Researcher: Which surface of inositol-1-monophosphatase does this 88-residue minibinder cover?

The target sequence is: MHNYLEAAIDAARIAGELQRSRLWSDIDIRFKGETDLVTEVDRACEERIVSLLLSRFPDHDILAEENDYGELKGSHRWIIDPLDGTTNYAHGFPWFAVSIALEIEGDIRVGVVYQPVLDELFTAVKGEGAWLNGERLAVSRRQPLRQCLLATGFPYDGTCDNENNLDHFCRFQLAVRGIRRAGAAALDLAYVAAGRLDGYWECKLKPWDMAAGELLVSEAGGRVTNHSGEPHSVYDHRIVASNGLIHEAMLELLAR

The starting binder is: GKEERKEKLEFLEEAEDIMNEFNKELIRKLLKKGLSEEEVGKIVVKLNEKADEKMNYLAAQKSPSAIDILKEVFDFEDLDELKELVKS

Co-folded model of the target and the binder:
């Protein structure tokens, strides 16, 4: 597991440096061609991550945001979000990250979330705890729900789909101390693992939004389920993550 | 420095607390007027987005008036006006 973790860390740092360096290189691009800049950085980060991982593990599979690498052929799959928080990145808001996870035989075994602006490296190996820059993480102990800070976000697909999180947001806003909508799902999950947030929920997510963060939360002593309270799979687009103490209260609000 | 960073964090925390309290008040008023939770959620999210755009502009100018903008955004009493705002 440590060879996989070292490779994920190396890849995340390389991609994070690229994110940070491109952010400061041309302010005018951010105002005139934001979509083009984000697409270029996304693809460059993904290429660097995938190249490094496949150079070390040529037989592993890749599931990533920007490109299609085919179907899962083996037992090892890297799940990659090369730039979490793309809207934030496009606007120069320094809330974005690299997210890399390794799934082995259906289980998330390694997770890395790297925030390059703050130089915060979140890591987990299943059974070995969650860590931030070498210090052990634990979820918060805050309850009841009215005293808690939660995070969420909203899907952008614009379809006639009625799964839009708006009714849930309305219910949660009245029940909690505050809701944060920072725009980076992997960082929201990492912050639950660090005890900086008490819970998180969202829908219409992709595996690369959740895989590393899910492991971070569970390894920090938190709880992760779908919206029905069943054990979460990264292929289920609905997630609830929390410090555990407030989890049933969150599920109750989602069920109404 | 370190002190400037602390002051910016305290400003952002205060702004978030104010927005959350205004969201709660607005939600209660709109639900009492008979809107569905989904309709209310849409209005609140749209208003928060407009407030965030103005707050980011004022924060870049290091202005304390972001709190005043949040109060201005949430000073609506007319349901029809709020519905028109979210249509744009």
């Amino acid at each position: 597991m440590h060879n996989y973790l070292e490779a994920a860390i190396d890849a995340a740092r390389i991609a994070g440096e690229l994110q940070r360096s491109r952010l400061w290189s041309d302010i005018d691009i951010r105002f005139k061609g934001e979509t083009d800049l984000v697409t270029e950085v996304d693809r460059a980060c993904e290429e660097r991550i995938v190249s490094l991982l496949l150079s070390r593990f040529p037989d592993h599979d890749i599931l990533a945001e920007e490109n299609d690498y085919g179907e899962l052929k083996g037992s090892h799959r890297w799940i990659i979000d090369p730039l979490d928080g793309t809207t934030n990145y496009a606007h120069g808001f320094p809330w974005f990250a690299v997210s890399i996870a390794l799934e082995i035989e259906g289980d998330i075994r390694v997770g890395v979330v790297y925030q390059p602006v703050l130089d915060e490296l979140f890591t987990a190996v299943k059974g070995e705890g969650a860590w931030l820059n070498g210090e052990r993480l634990a979820v918060s102990r805050r309850q009841p729900l009215r005293q808690c800070l939660l995070a969420t976000g909203f899907p952008y697909d614009g379809t006639c789909d009625n799964e839009n999180n708006l009714d849930h947001f309305c219910r949660f806003q009245l029940a909690v101390r505050g809701i944060r909508r920072a725009g980076a799902a992997a960082l929201d999950l990492a912050y639950v693992a660090a005890g900086r947030l008490d819970g998180y929920w969202e829908c219409k997510l992709k595996p690369w939004d959740m895989a590393a963060g899910e492991l971070l939360v569970s390894e920090a002593g938190g709880r992760v389920t779908n919206h029905s309270g069943e054990p979460h799979s990264v292929y289920d687009h609905r997630i609830v993550a929390s410090n555990g103490l407030i989890h049933e209260a969150m599920l109750e609000l989602l069920a109404r | 420095g370190k002190e400037e960073r602390k002051e910016k964090l305290e400003f952002l925390e205060e702004a978030e607390d104010i927005m959350n309290e205004f969201n709660k008040e607005l939600i209660r008023k709109l639900l009492k007027k008979g809107l569905s939770e989904e309709e209310v959620g849409k209005i609140v999210v749209k208003l928060n987005e407009k407030a965030d755009e103005k707050m980011n502009y004022l924060a870049a100018q290091k202005s304390p008036s972001a709190i005043d903008i949040l109060k201005e955004v949430f000073d609506f009493e007319d349901l029809d006006e709020l519905k028109e705002l979210v249509k744009s």

Modeller: It covers a target helix running through L166 to L174, the strand at G178 to R180, and nearby loops. The binder's first helix runs along the strand and onto that helix, where its second helix joins it. All structures and outcomes here are computed, so each verdict reflects a modelled interface and no laboratory measurement.

Researcher: Substitutions are always in the binder, and each mutant is compared with the running best, initially the starting design. What do N23H, E37M and V44I do together?

Modeller: They are predicted to be very harmful. Originally, N23 hydrogen-bonds to the target's Q173, E37 forms a salt bridge with its R171, and V44 rests on its F169. The mutant has no reliable predicted pose, so its contacts cannot show which substitution is responsible.

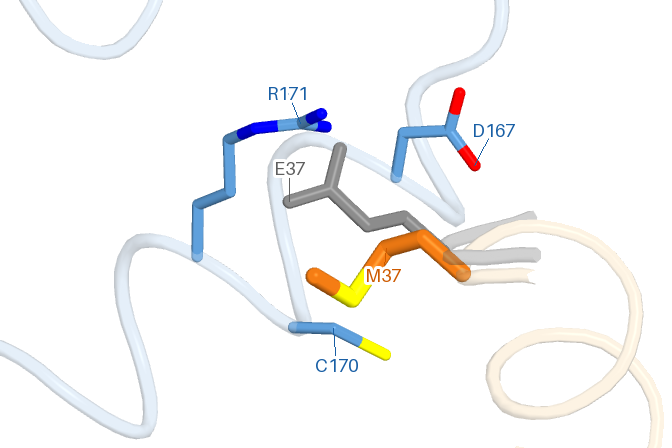
E37M beside target D167, C170 and R171, with the old side chain gray, the new one orange and target residues blue. These views use one predicted model apiece and draw its polar contacts as dashes; some don't hold up in repeat predictions, and the text doesn't count them.

Researcher: How about N23L with R28K, both in the first helix?

Modeller: This pair is predicted to destabilize the complex greatly. Leucine still touches target Q173 but cannot hydrogen-bond to it, while K28 lies against target L174 as arginine did. The binder's N20 also shifts its backbone hydrogen bond from target I179 to R177. New salt bridges to target R146 and R181 apparently cannot make up for the disturbed hydrogen bonds.

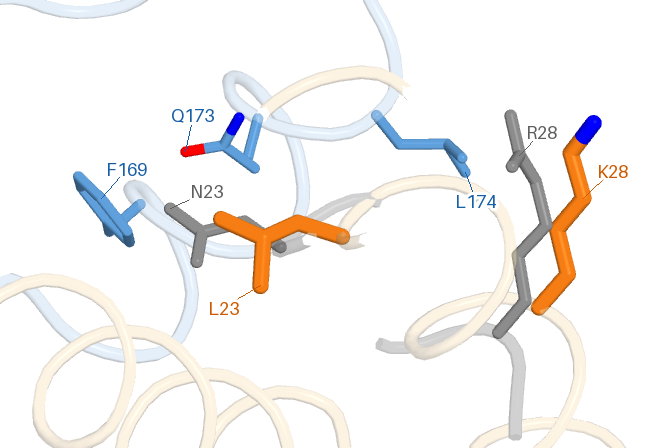
N23L and R28K with target F169, Q173 and L174.

Researcher: And N20Q with K24S?

Modeller: That mutant is predicted to be harmful. The longer Q20 keeps the bond to target Q173 but loses the one to the I179 backbone. S24 also bonds to Q173, yet gives up lysine's contact with target L174 and its bonds to the V176 and R177 backbone. The binder's N23 loses its bond too. Side-chain length probably matters here, since backbone partners have little freedom to move.

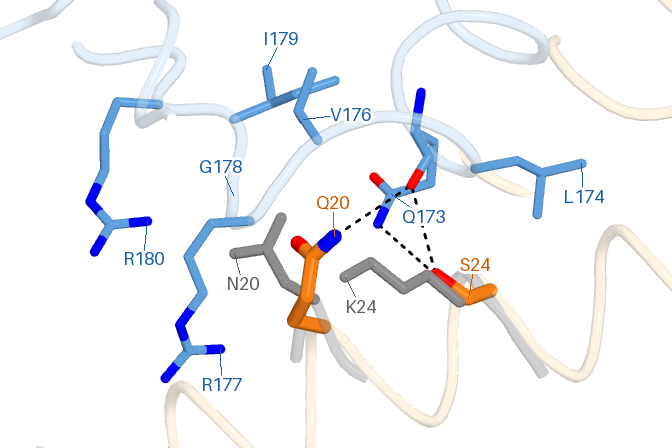
N20Q and K24S near target Q173, V176, R177 and I179.

Researcher: What happens with E16K, L31E and E37A?

Modeller: The complex is predicted to be strongly destabilized. K16 still lies against target R180, now placing like charges together. E31 loses leucine's hold on target C170, and A37 touches only D167, leaving C170 and the R171 salt bridge behind. Any of these could contribute.

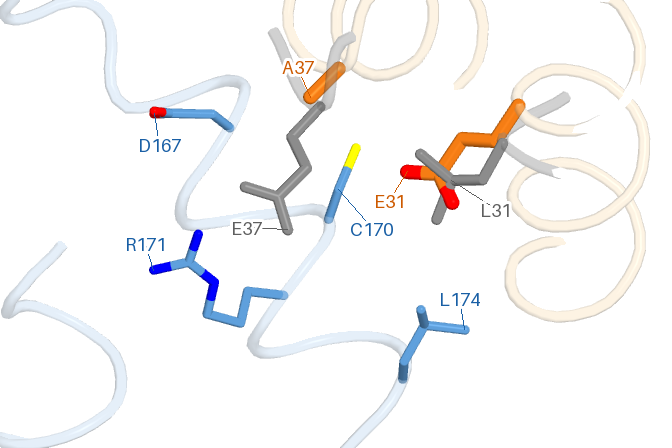
E37A and L31E near target D167, C170, R171 and L174.

Researcher: What about R28Y with E37V?

Modeller: These are predicted to be very harmful as well. Y28 keeps the contact with target L174, but the short V37 reaches only D167, and the binder's E38 lets go of target N164 and L166. Despite new contacts near the binder's N-terminus, the second helix's looser grip may explain the result.

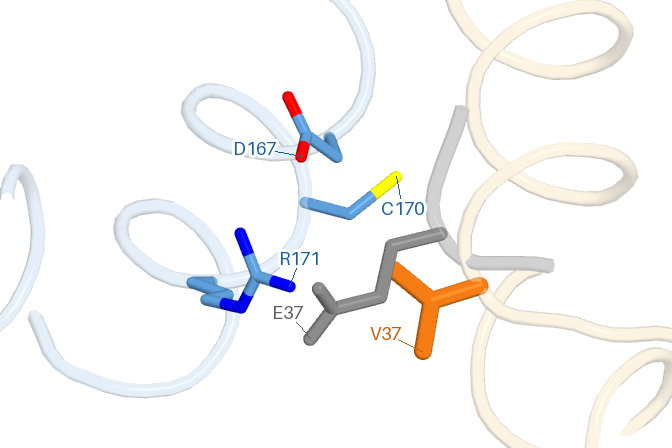
E37V beside target D167, C170 and R171.

Researcher: How do R5I and E16Q fare?

Modeller: They are predicted to stabilize the complex, and this mutant becomes the running best. R5 only grazed target L118, whereas I5 settles onto P94 and V117, nonpolar loop residues that suit isoleucine. Q16 sits more loosely by target R180 than glutamate did. The binder's L9 and L12 now engage target L118 and F93, and its D52 pairs with R181. The added hydrophobic contact is a plausible cause, though neither substitution is tested alone.

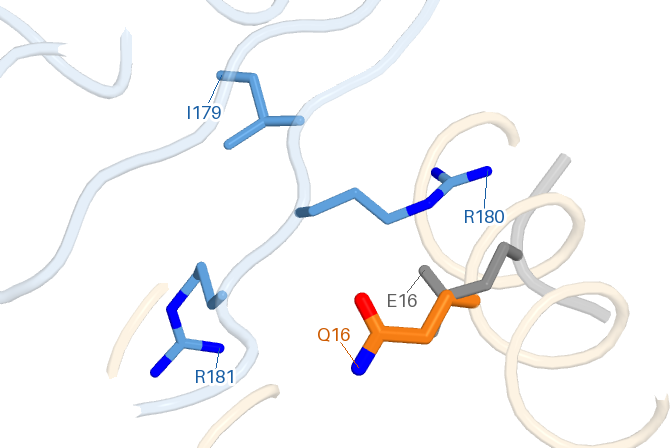
E16Q beside target I179, R180 and R181.

Researcher: On that background, what comes of N20Y and E37H?

Modeller: They are predicted to destabilize the complex severely. Y20 still touches target G178 but loses the hydrogen bonds to Q173 and I179, perhaps because the ring is too bulky. The binder's N23 also loses its bond to Q173. H37 keeps glutamate's neighbours without the salt bridge.

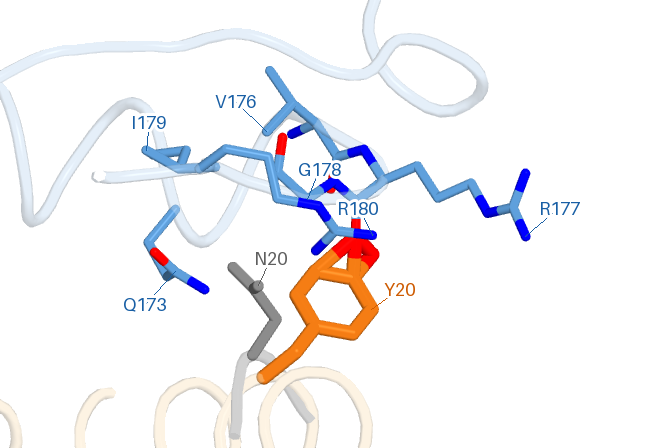
N20Y near target Q173, G178 and I179.

Researcher: And N20D with K42A?

Modeller: This combination is predicted to be harmless, with no gain, so the running best stands. Aspartate is about asparagine's size, keeps the bonds to target Q173 and I179, and adds a salt bridge with R180. In the second helix, A42 retains little of lysine's contact with target L166.

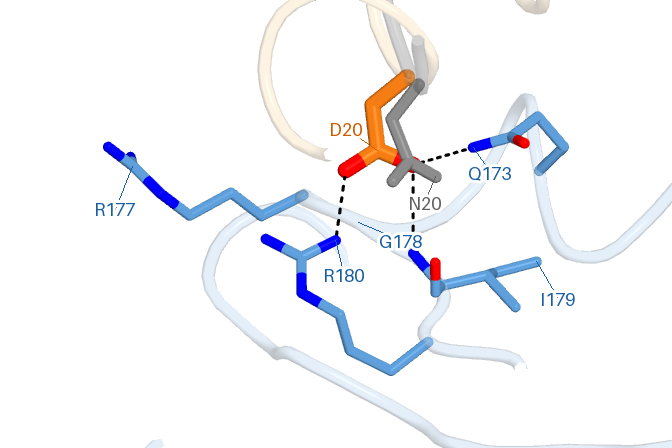
N20D with target Q173, I179 and R180.

Researcher: What if N20D is paired with K71E instead?

Modeller: Again the prediction is neutral. D20 makes the same bonds, and position 71, in the third helix, has no lasting target contact with either side chain. This suggests that a short polar residue suits position 20, while the extra charge adds little.

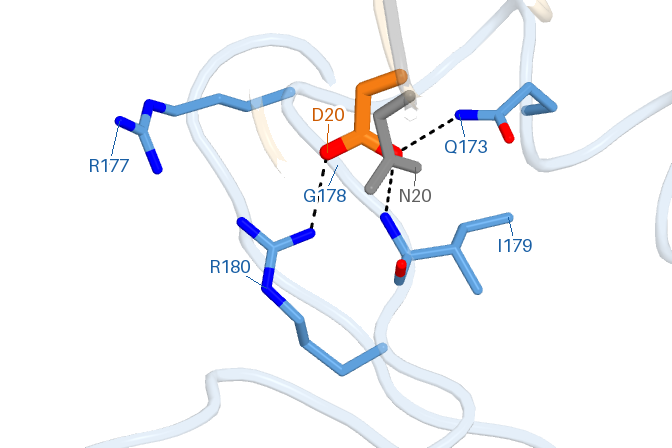
N20D near target Q173, G178, I179 and R180.

Researcher: What do E37I, K42V and N56F do in the second helix?

Modeller: Together they are predicted to be harmless, but no improvement. I37 touches target D167 and R171 without a salt bridge, and V42 only brushes L166. F56 lies against target F93 and A182, where asparagine hardly reached F93. That new aromatic contact may offset the losses, so the bridge to R171 is not indispensable in every setting.

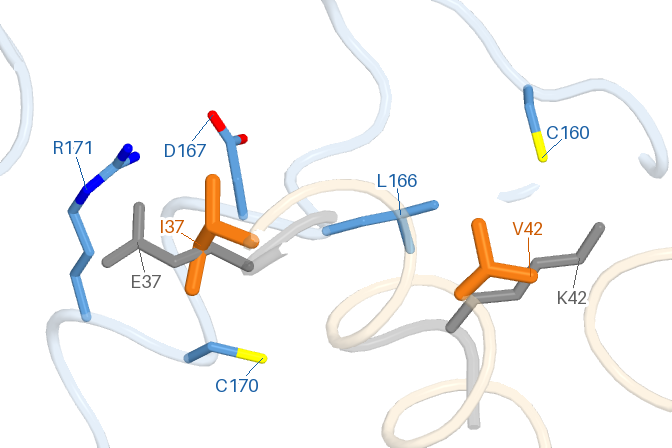
E37I and K42V near target L166, D167, C170 and R171.

Researcher: How about K2V with Q16W?

Modeller: The complex is predicted to be about as stable as before. W16 spreads over target F93, R180 and A182, where glutamine made only light contact. V2, however, loses lysine's hydrogen bond to the target's L118 backbone and just grazes V117. The two effects could cancel.

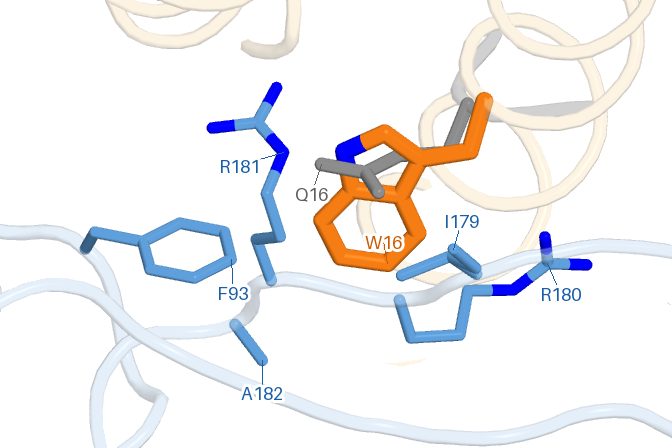
Q16W beside target F93, R180 and A182.

Researcher: And L9F with D52M?

Modeller: They are predicted to be neither helpful nor harmful. F9 keeps leucine's contacts with target F93 and L118 and extends to P94 and W95. M52 leaves the interface, and the binder's E49 takes over the salt bridge to target R181.

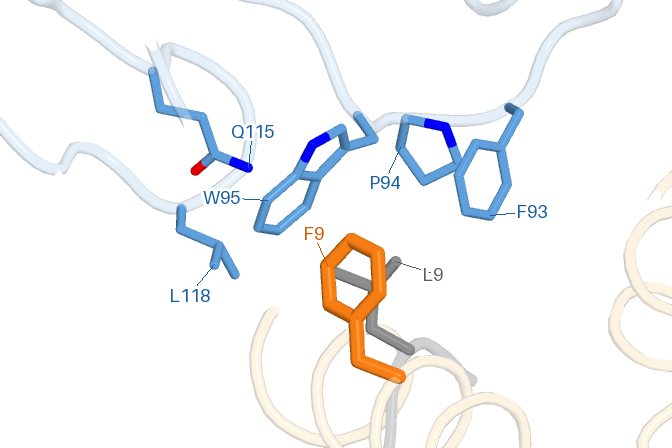
L9F among target F93, P94, W95 and L118.

Researcher: What is the effect of K24R, I27M and R28V?

Modeller: This mutant is predicted to be harmless, and the running best stays. R24 keeps the backbone bond to target R177, loses the one to V176, and approaches the like-charged R146. The flexible M27 adds target F169 to isoleucine's contacts with C170, Q173 and L174, while V28 nearly leaves L174. Gains and losses seem to balance.

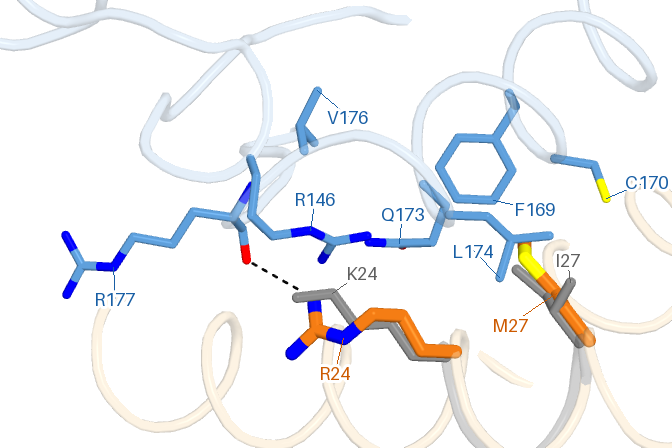
K24R and I27M near target R146, F169, L174 and R177.

Researcher: What about Q16E with E38F?

Modeller: No real change in stability is predicted. The restored E16 lies against target R180, and F38 stays on L166 but cannot hydrogen-bond to N164 as glutamate did. Tolerating glutamate here hints that R5I mattered more than E16Q earlier, although E38F clouds the comparison.

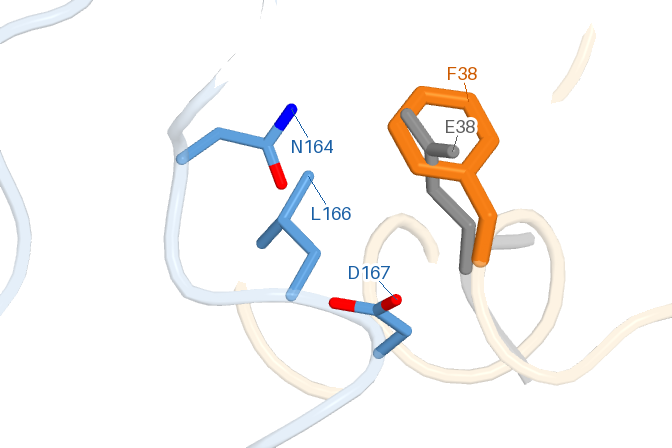
E38F beside target N164, L166 and D167.

Researcher: And L9F with D17E?

Modeller: The pair is predicted to be harmless, without any benefit. F9 again reaches target P94 and W95, while the longer E17 loses aspartate's salt bridge with R180. In neither pairing does the larger ring at position 9 bring a net gain.

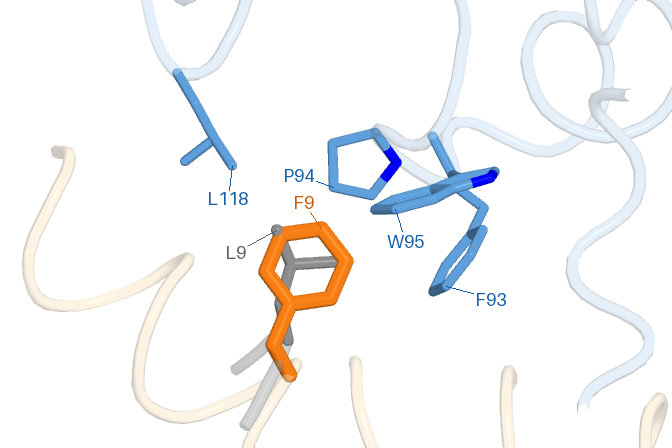
L9F with target F93, P94, W95 and L118.

Researcher: How do I5A, L12F and I27M fare?

Modeller: They are predicted to be helpful, giving a new running best. A5 keeps the contacts with target P94 and V117 despite its small size. F12 stays on target F93 and adds A182, and M27 again reaches F169. The binder's K8 and E13 gain contacts with P94 and R180, while its L31 leaves C170 and its D52 no longer pairs with R181. Broader nonpolar contact probably helps, but no single substitution can take the credit.

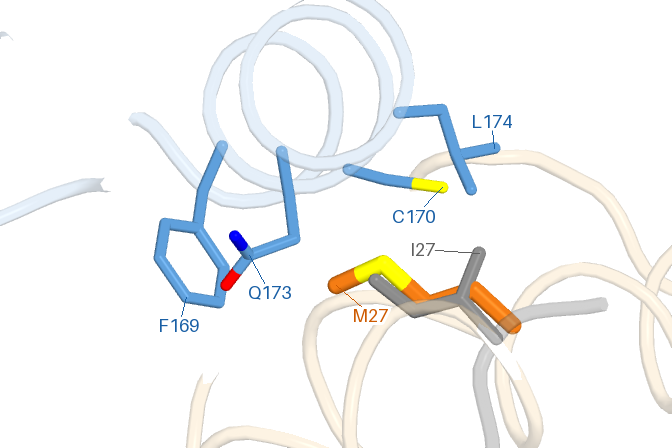
I27M against target F169, C170, Q173 and L174.

Researcher: Which design is best overall?

Modeller: That last mutant, which carries R5A, L12F, E16Q and I27M relative to the start. It is predicted to form a more stable complex, and its modelled interface is confident.

Its sequence is: GKEEAKEKLEFFEEAQDIMNEFNKELMRKLLKKGLSEEEVGKIVVKLNEKADEKMNYLAAQKSPSAIDILKEVFDFEDLDELKELVKS

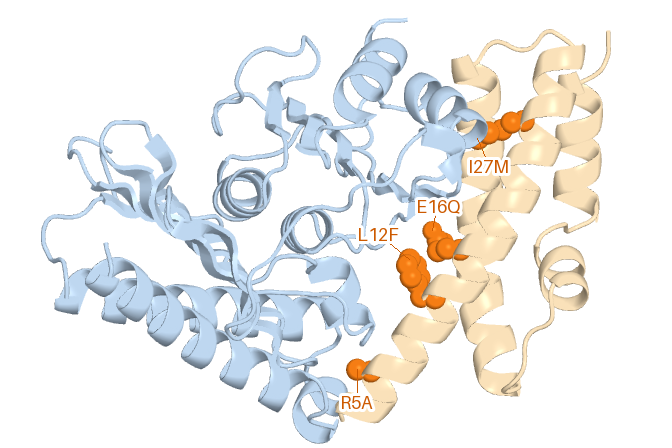
The final complex, with the target pale blue, the binder pale orange and side chains that differ from the start as orange spheres.

Researcher: So what does this target want from a binder?

Modeller: The predictions favor a polar centre with hydrophobic contact on both sides. In the centre, binder position 20 suits asparagine or aspartate, bonding to target Q173 and the I179 backbone. N23 bonds to Q173, a long basic residue at 24 reaches the R177 backbone, and acidic residues at 13 and 17 pair with R180.

On one side, nonpolar residues at binder positions 5, 9 and 12 cover the target's loops at F93, P94, V117 and L118. On the other, methionine or isoleucine at 27 and valine at 40 and 45 cover the target helix, with E37 pairing with R171.

The predictions argue against enlarging position 20, shortening 24 or losing the hydrogen bond at 23. Replacing E37 is risky, as only one mutant tolerates it. Positions 2, 38, 42 and 52 look more forgiving. All of this comes from combined substitutions, so the role of any one residue remains an inference.